Shaping a nanobody against a response regulator domain

A phenylalanine on one of the target's helices offers a binder a broad, oily ring to rest against, with a proline and an isoleucine close by. The target is a response regulatory domain-containing protein from Desulfobacteraceae, and the binder is a nanobody of 113 residues. Every structure here is predicted, and every verdict comes from computation, with no assay behind it.

Target sequence: MCRSFLVVDDSKSMRSAIKRTILRAGFDDLKIFEAKDGKEALCLIESTPIDLIITDYNMPEMDGFEFITILKGKRDYKDIPVLLMTGEINEDKLEKFKNIGVNVHIKKDIKPEEIKPILSFTLNKFE

Starting nanobody: QVQLQESGGGLVQAGGSLRLSCAASGNTLGTYIMGWYRQAPGKEREFVAAINSAGQTLYADSVKGRFTISRDNAKNTVYLQMNSLKPEDTAVYYCASLDNGYWGQGTQVTVSS

A model of the two together, with the target as the first chain:
């Protein structure tokens, strides 16, 4: 079965970079969708099955915290794993996300060999 | 902020064993994904092993069956048990918090033939 990831970030160049990093990690039958903000992401999730979400915090219209808070309130989507992309470590911000069920975060410049174990663990929890 | 300190490296004969430790200090990170990487002179850093907060593990093919990663959350420590060591295992070994990008200073492992 094809796996579907959603990358949510307001920067097209950042979405392209992380998508390339994920593909280079070597997962078979992977499809990667993109959204520029939380509002677009929610619309896409309503029409497309998504197995894992990778989202930035800082986005216009609807930021990552608002987006995930809304997502976690929806019965059909609350169990989709979410990885937070962050440019810097801010413990207060990380604690806020932890409180809504987001426990895993990655740096925006993560390498394929670094993201591969993270994604492998996340997908194994689905299986 | 997490600080990682490796220990247990050294010189060992081929076929021998060595146990590396990685002590984490600073903010408690018992839910994070931890990993071991290694870098030989003139080579790129490569993945060795990883363990998540649930205790599930992943290994590079080159070490599978010989190396074991484990964690003791009460001691805030991650271990790498290395058995049946080969000269090809000679490298600086780094502990990492993969989901935060924190890295230790590294510990040298040298396997002599």
């Amino acid at each position: 079965m094809c796996r579907s990831f959603l990358v949510v970030d307001d920067s097209k160049s950042m979405r392209s970079a992380i998508k390339r990093t994920i593909l280079r990690a070597g997962f078979d039958d992977l499809k990667i969708f993109e959204a520029k903000d939380g509002k677009e992401a929610l619309c896409l999730i309503e029409s497309t099955p998504i197995d894992l979400i990778i989202t930035d915090y800082n986005m216009p219209e609807m930021d990552g915290f608002e987006f995930i808070t809304i997502l976690k309130g929806k019965r059909d989507y609350k169990d989709i794993p979410v990885l937070l992309m962050t440019g810097e470590i801010n413990e207060d911000k990380l604690e806020k996300f932890k409180n809504i069920g987001v426990n895993v975060h990655i740096k925006k410049d993560i390498k394929p060999e670094e993201i591969k174990p993270i994604l492998s663990f996340t997908l194994n929890k689905f299986e | 902020q997490v600080q990682l300190q490796e220990s247990g490296g050294g010189l060992v004969q081929a076929g021998g064993s060595l146990r590396l430790s990685c002590a984490a200090s600073g903010n408690t990170l018992g839910t994070y994904i931890m990993g071991w990487y290694r870098q030989a002179p003139g080579k790129e850093r490569e993945f060795v092993a990883a363990i998540n907060s649930a205790g599930q593990t992943l290994y590079a093919d080159s070490v599978k069956g010989r190396f074991t990663i484990s964690r003791d959350n009460a001691k805030n420590t991650v271990y790498l048990q290395m058995n049946s060591l080969k000269p090809e295992d000679t490298a600086v070994y780094y502990c990492a918090s993969l989901d935060n990008g924190y890295w230790g200073q590294g510990t040298q492992v040298t396997v002599s033939s």

Residues are numbered sequentially along each chain, not by an antibody scheme. Each step changes the nanobody and is compared with the working design, the best one so far. CDR1, CDR2 and CDR3 are the nanobody's binding loops.

Step 1. Q: N52, in CDR2, rests against the target's phenylalanine, F121. What is N52D likely to do to binding? A: Likely diminish it, so the starting design stays. The aspartate only grazes F121, although the binder's I33 gains contact with target V104. The two side chains have nearly the same shape, which suggests that a negative charge is unwelcome beside the ring.

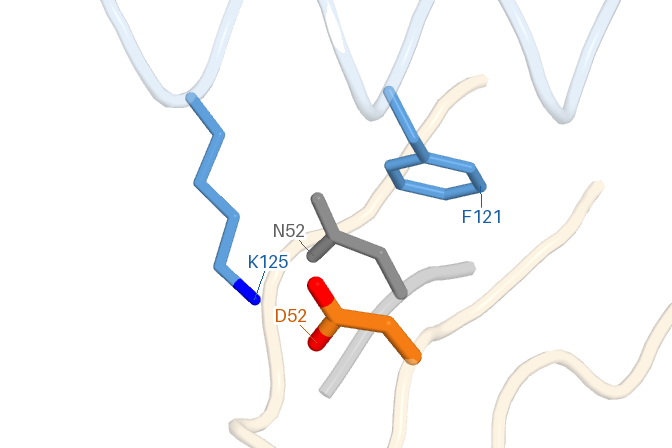
N52D near target F121 and K125, with the old side chain in gray, the new one in orange and target residues in blue. Only one of the repeated predictions is pictured each time, with dashes for its possible hydrogen bonds; the text goes by what most predictions agree on, which may be fewer bonds.

Step 2. Q: N52Y replaces the same asparagine against target F121 with an aromatic ring. Is its predicted effect on affinity enhancing, neutral or detrimental? A: Strongly detrimental, and it is dropped. The variant cannot be placed reliably on the target, so there are no contacts to interpret. Aromatic rings often pair well, but this spot may lack room for a tyrosine.

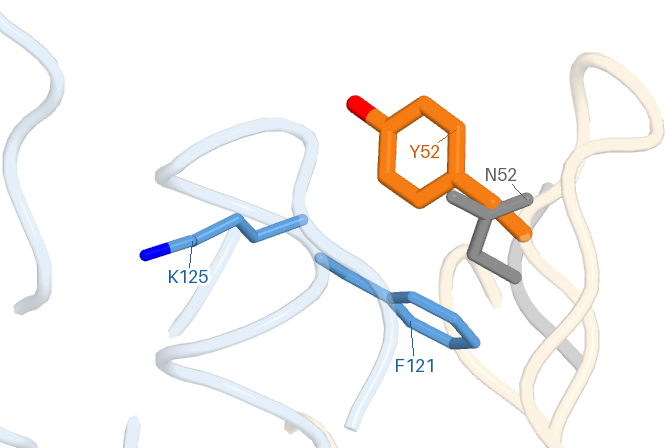
N52Y with target F121 and K125.

Step 3. Q: L58, also in CDR2, lies across P117, S120 and F121 on the target helix. Should L58Y bind worse than the working design? A: Yes, it is predicted to bind worse, and leucine stays. Tyrosine touches the same residues, so the contacts do not explain the loss. Perhaps a large, flat ring fits this surface less snugly than a branched aliphatic chain.

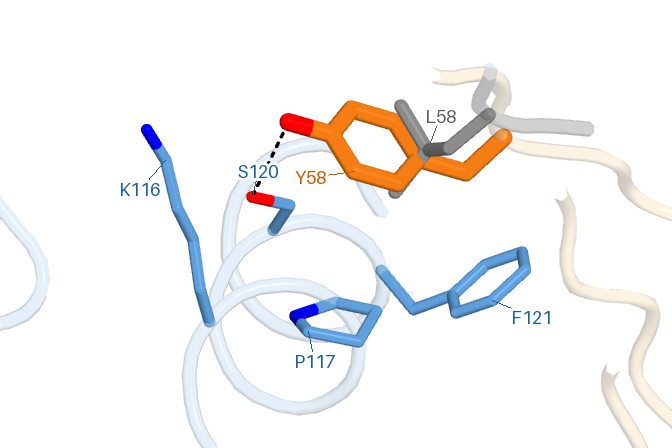
L58Y beside target P117, S120 and F121.

Step 4. Q: N52I and L58Y together replace the asparagine on target F121 and the leucine on target P117, S120 and F121. Does this variant show enhanced predicted affinity? A: No, it is greatly diminished, and neither change is kept. No trustworthy arrangement of the complex emerges. L58Y alone was less damaging, so isoleucine at 52 probably adds to the trouble, alone or in combination with the tyrosine.

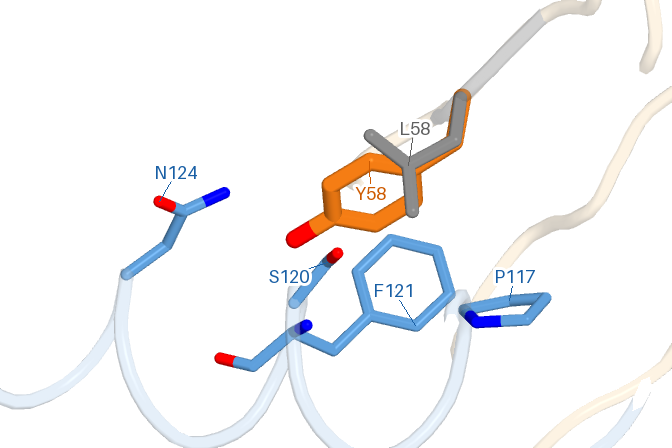
L58Y, with the variant laid onto the earlier design's pose, near target P117, S120 and F121.

Step 5. Q: Q56 in CDR2 brushes target F121, and N100 in CDR3 lightly touches target I89, H105 and K107. Are Q56R and N100P together expected to harm or help the complex? A: Harm it, and both are discarded. Arginine only skims target F121, N124 and F126, and proline makes no lasting contact. The binder's D99 also loses its backbone hydrogen bond to target H105. Proline may constrain the loop awkwardly, but the two changes cannot be judged separately.

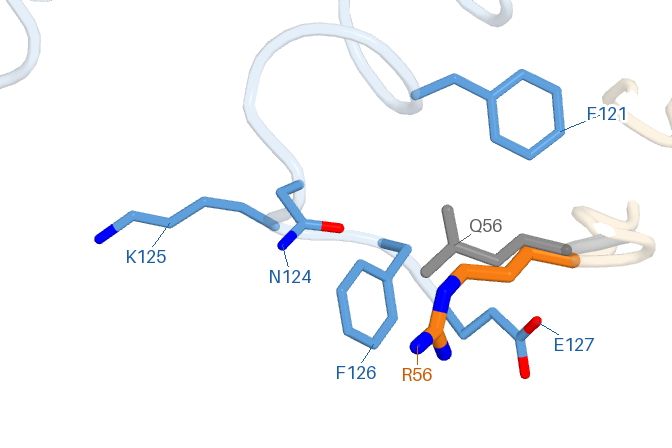
Q56R near target F121, N124 and F126.

Step 6. Q: D99, in CDR3, uses its backbone to hydrogen-bond with H105 on a target strand. Does D99A damage predicted binding? A: It doesn't; binding is about level, and the working design is unchanged. Alanine sits against target H105 and forms a bond between backbones with target K107. The aspartate's carboxylate seems to offer no net benefit here.

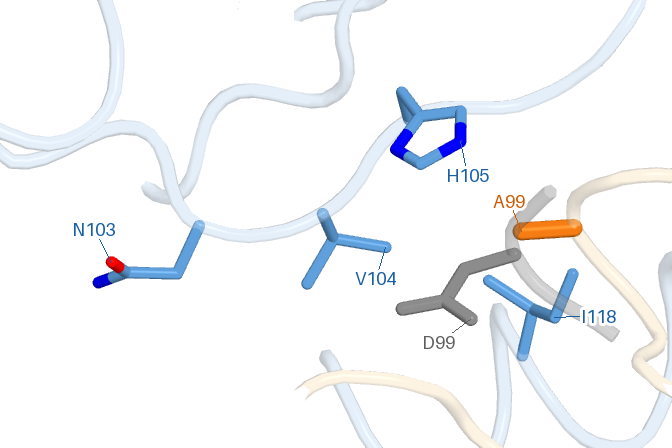
D99A beside target N103, V104 and H105.

Step 7. Q: D99S puts a small hydroxyl side chain on that same residue, whose backbone bonds to target H105. What is it likely to do to binding? A: Likely enhance it, and D99S joins the working design. Like alanine, serine nestles against target H105 and bonds through its backbone to that of K107, but it also hydrogen-bonds to the H105 backbone. The binder's L98 gains contact with target E114. Since alanine only matched aspartate, the hydroxyl is the probable source of the gain.

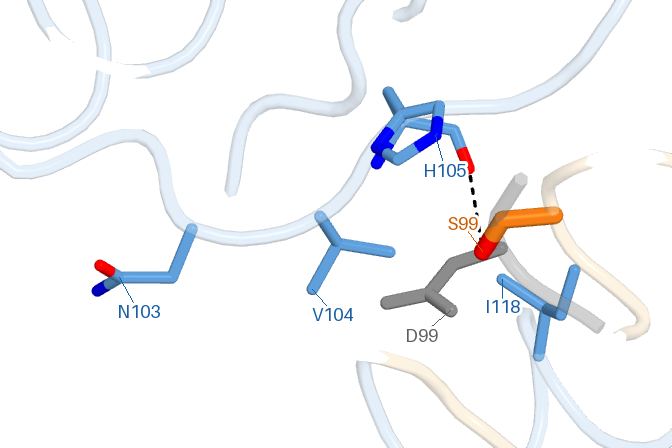
D99S beside target N103, V104 and H105.

Step 8. Q: L98, in CDR3, fits against E114, P117 and I118 on the target helix. How is L98G classed for computed affinity: enhancing, neutral or detrimental? A: Severely detrimental, so leucine stays. Glycine makes only faint contact with target I110 and E114. Elsewhere, the binder's Y32 leaves target H105, its Q56 leaves F121, and its Y37 loses a hydrogen bond to the E113 backbone. Such widespread losses suggest that the leucine seats the whole nanobody.

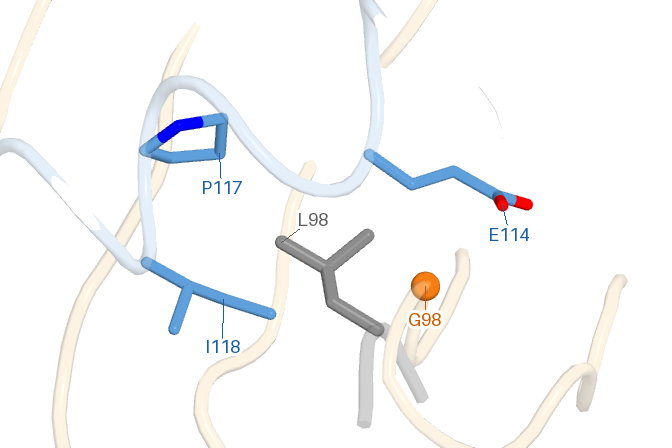
L98G with target E114, P117 and I118.

Step 9. Q: In the working design, Q56 leans on target F121 and N100 on target I89. With Q56N and N100I, should the variant bind worse? A: No, it should bind better, and both changes are carried forward. N56 meets target F121 and F126, while I100 reaches target L94. The binder's R45 gains a salt bridge with target E114, and its S99 pairs backbone to backbone with H105, though its Y32 loses contact with that histidine. Isoleucine plausibly suits a nonpolar neighbour like L94, but neither change can be credited alone.

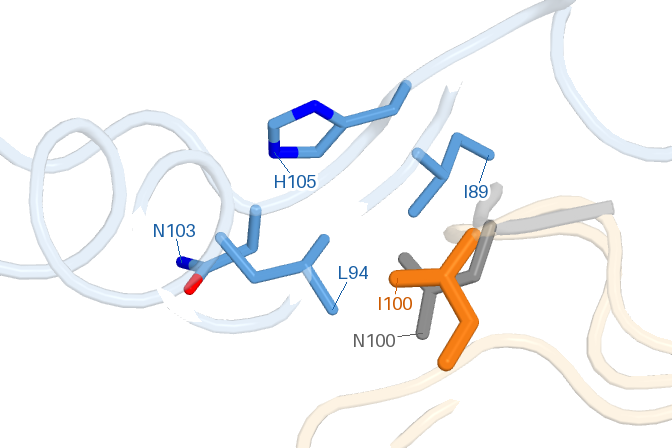
N100I, with the old binder laid onto the new pose, among target I89, L94, N103 and H105.

Step 10. Q: N52 still rests on target F121 in the updated working design. Does N52D show enhanced predicted affinity in this setting? A: No, it is diminished, and asparagine is retained. This time the aspartate stays against F121, while the binder's N27 loses its hydrogen bond to target E91. A setback in both settings supports the idea that holding a charge beside this ring is costly.

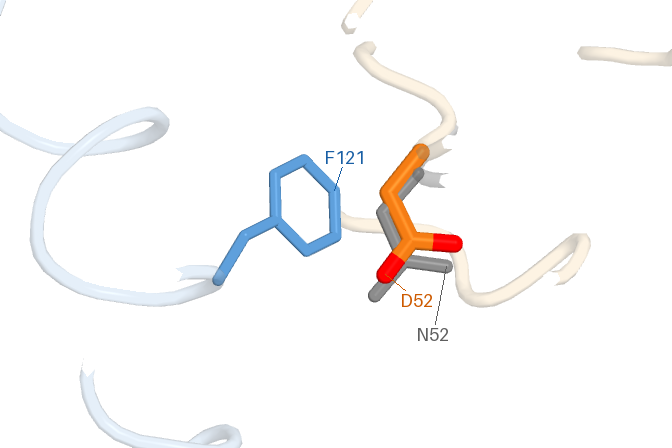
N52D against target F121.

Step 11. Q: L98 now contacts target P117 and I118. Is the larger hydrophobic side chain of L98F expected to be harmful or helpful? A: Very harmful, and it is set aside. Phenylalanine keeps P117 but loses I118. The binder's K64 gains contact with target E127, but R45 loses its salt bridge to E114, S99 its backbone bond to H105, and I100 its contact with L94. The ring probably shifts the nanobody, so hydrophobicity without the matching shape seems insufficient.

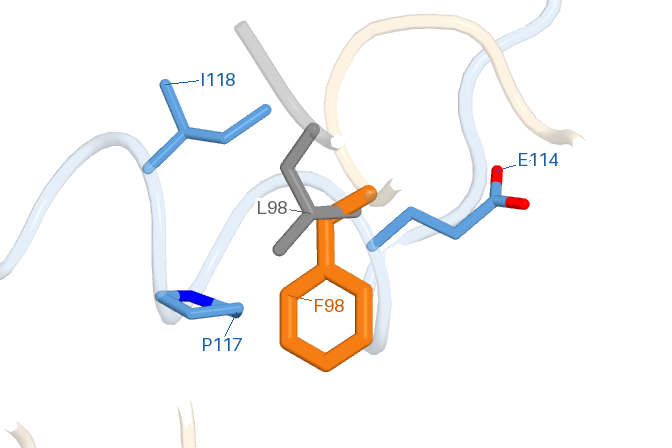
L98F with target E114, P117 and I118.

Step 12. Q: L98S swaps the leucine on target P117 and I118 for a small polar residue. Does it damage binding in the model? A: It does; predicted binding suffers badly, and L98 remains. Serine touches target E114 and hydrogen-bonds to its backbone, and the binder's S99 moves against I118. However, the binder's Y37 and S99 lose their bonds to the target's E113 and H105 backbones, and I100 leaves L94. A new hydrogen bond apparently cannot replace a well-fitted nonpolar side chain.

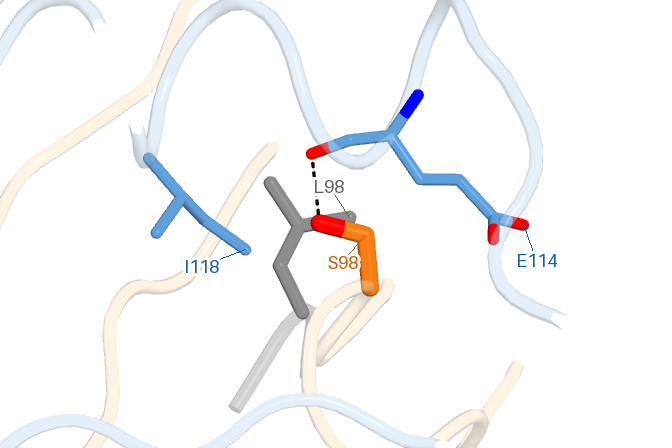
L98S, with the old binder laid onto the new pose, near target E114 and I118.

Step 13. Q: L58 now spans target P117, S120, F121 and F126. What is L58I likely to do to binding? A: Likely very little, and the working design keeps leucine. Isoleucine holds on to F121 and F126 while giving up P117 and S120. Taken with the tyrosine result, this suggests that a medium-sized aliphatic chain matters more here than its exact branching.

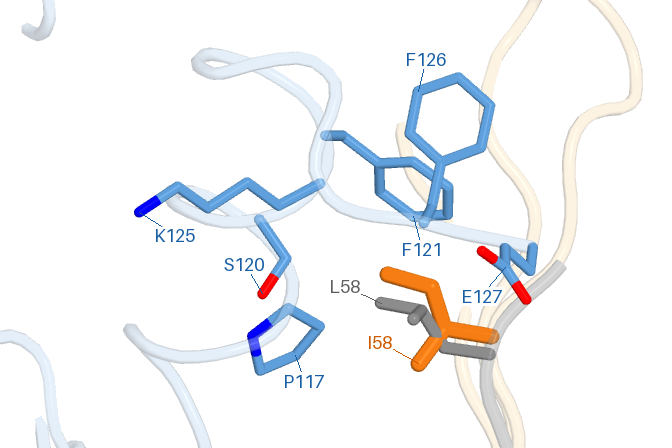
L58I near target P117, S120, F121 and F126.

Step 14. Q: N27, in CDR1, hydrogen-bonds to E91 on another target helix. Is the predicted effect of N27K on affinity enhancing, neutral or detrimental? A: Neutral, and it is not adopted. Lysine forms a salt bridge with E91 in place of the hydrogen bond. Charged groups give up favorable contact with water when they pair, which may cancel the attraction.

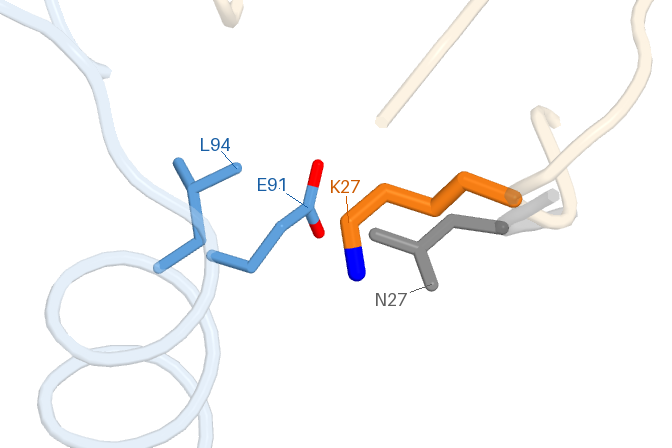
N27K with target E91 and L94.

Step 15. Q: S99 pairs its backbone with that of target H105, and S99D restores the starting residue. Should this variant bind worse than the working design? A: Yes, it is predicted to be weaker, so serine stays. The aspartate loses that bond and only skirts target N103 through I106, along with I118. In agreement with step 7, a small, uncharged side chain with a hydroxyl seems to settle against this strand more readily than a carboxylate.

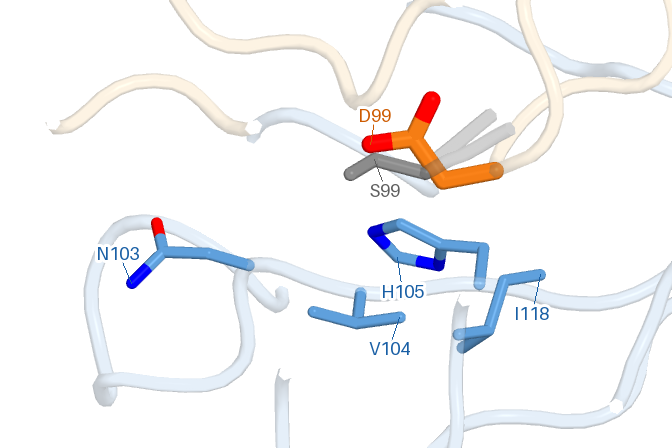
S99D near target N103, V104, H105 and I118.

Step 16. Q: T31, in CDR1, makes only glancing contact with target N103. Does T31I show enhanced computed affinity? A: Yes, enhanced, and it enters the working design. The isoleucine has no consistent target contact, so direct interaction does not explain the gain. Nearby, the binder's N27 settles against target E91 and its L29 against L94 and E95, while I100 leaves L94. The change may work indirectly, by repositioning CDR1.

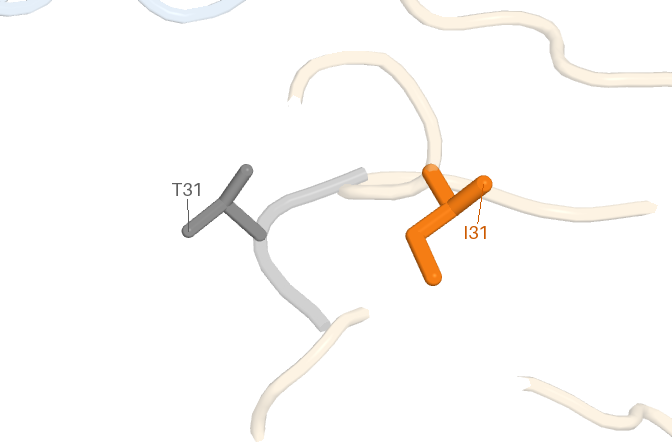
T31I, with the old binder laid onto the new pose and no target residue close enough to be drawn.

The best design overall carries T31I, Q56N, D99S and N100I. It is predicted to bind far better than the starting nanobody, and its interface is modelled with confidence.

Final nanobody: QVQLQESGGGLVQAGGSLRLSCAASGNTLGIYIMGWYRQAPGKEREFVAAINSAGNTLYADSVKGRFTISRDNAKNTVYLQMNSLKPEDTAVYYCASLSIGYWGQGTQVTVSS

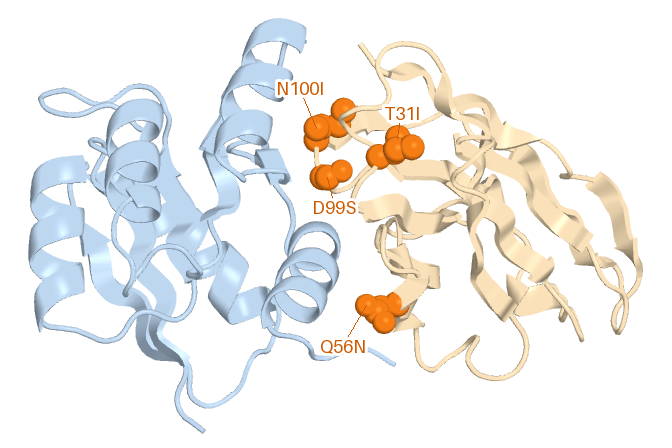
The whole final complex, with the target in pale blue, the binder in pale orange and the side chains that differ from the start as orange spheres.

So what does this target want from a binder? The predictions favor close, largely nonpolar cover for the helix bearing target P117, I118 and F121. Leucine at binder position 98 looks central, since glycine, serine and phenylalanine all cost heavily. Around target F121, the predictions favor a small, neutral asparagine at 52 and leucine or isoleucine at 58, with the binder's I33, A50 and N56 completing the surround.

At the target's H105 strand, they favor serine at binder position 99, where the backbones pair. Isoleucine at 100, which ends up against target I89, and asparagine at 56 are supported only as a pair. Isoleucine at 31 is favored too, perhaps because it brings the binder's L29 onto the helix bearing target L94. The framework adds polar links in the final model: Y37 to the target's E113 backbone, R45 to E114 and K64 to E127.

The predictions argue against aspartate at binder positions 52 and 99, tyrosine at 52 or 58, and arginine at 56 combined with proline at 100. They give no reward for a lysine at 27, despite its salt bridge. On this surface, they favor fitted shape over added bulk or charge.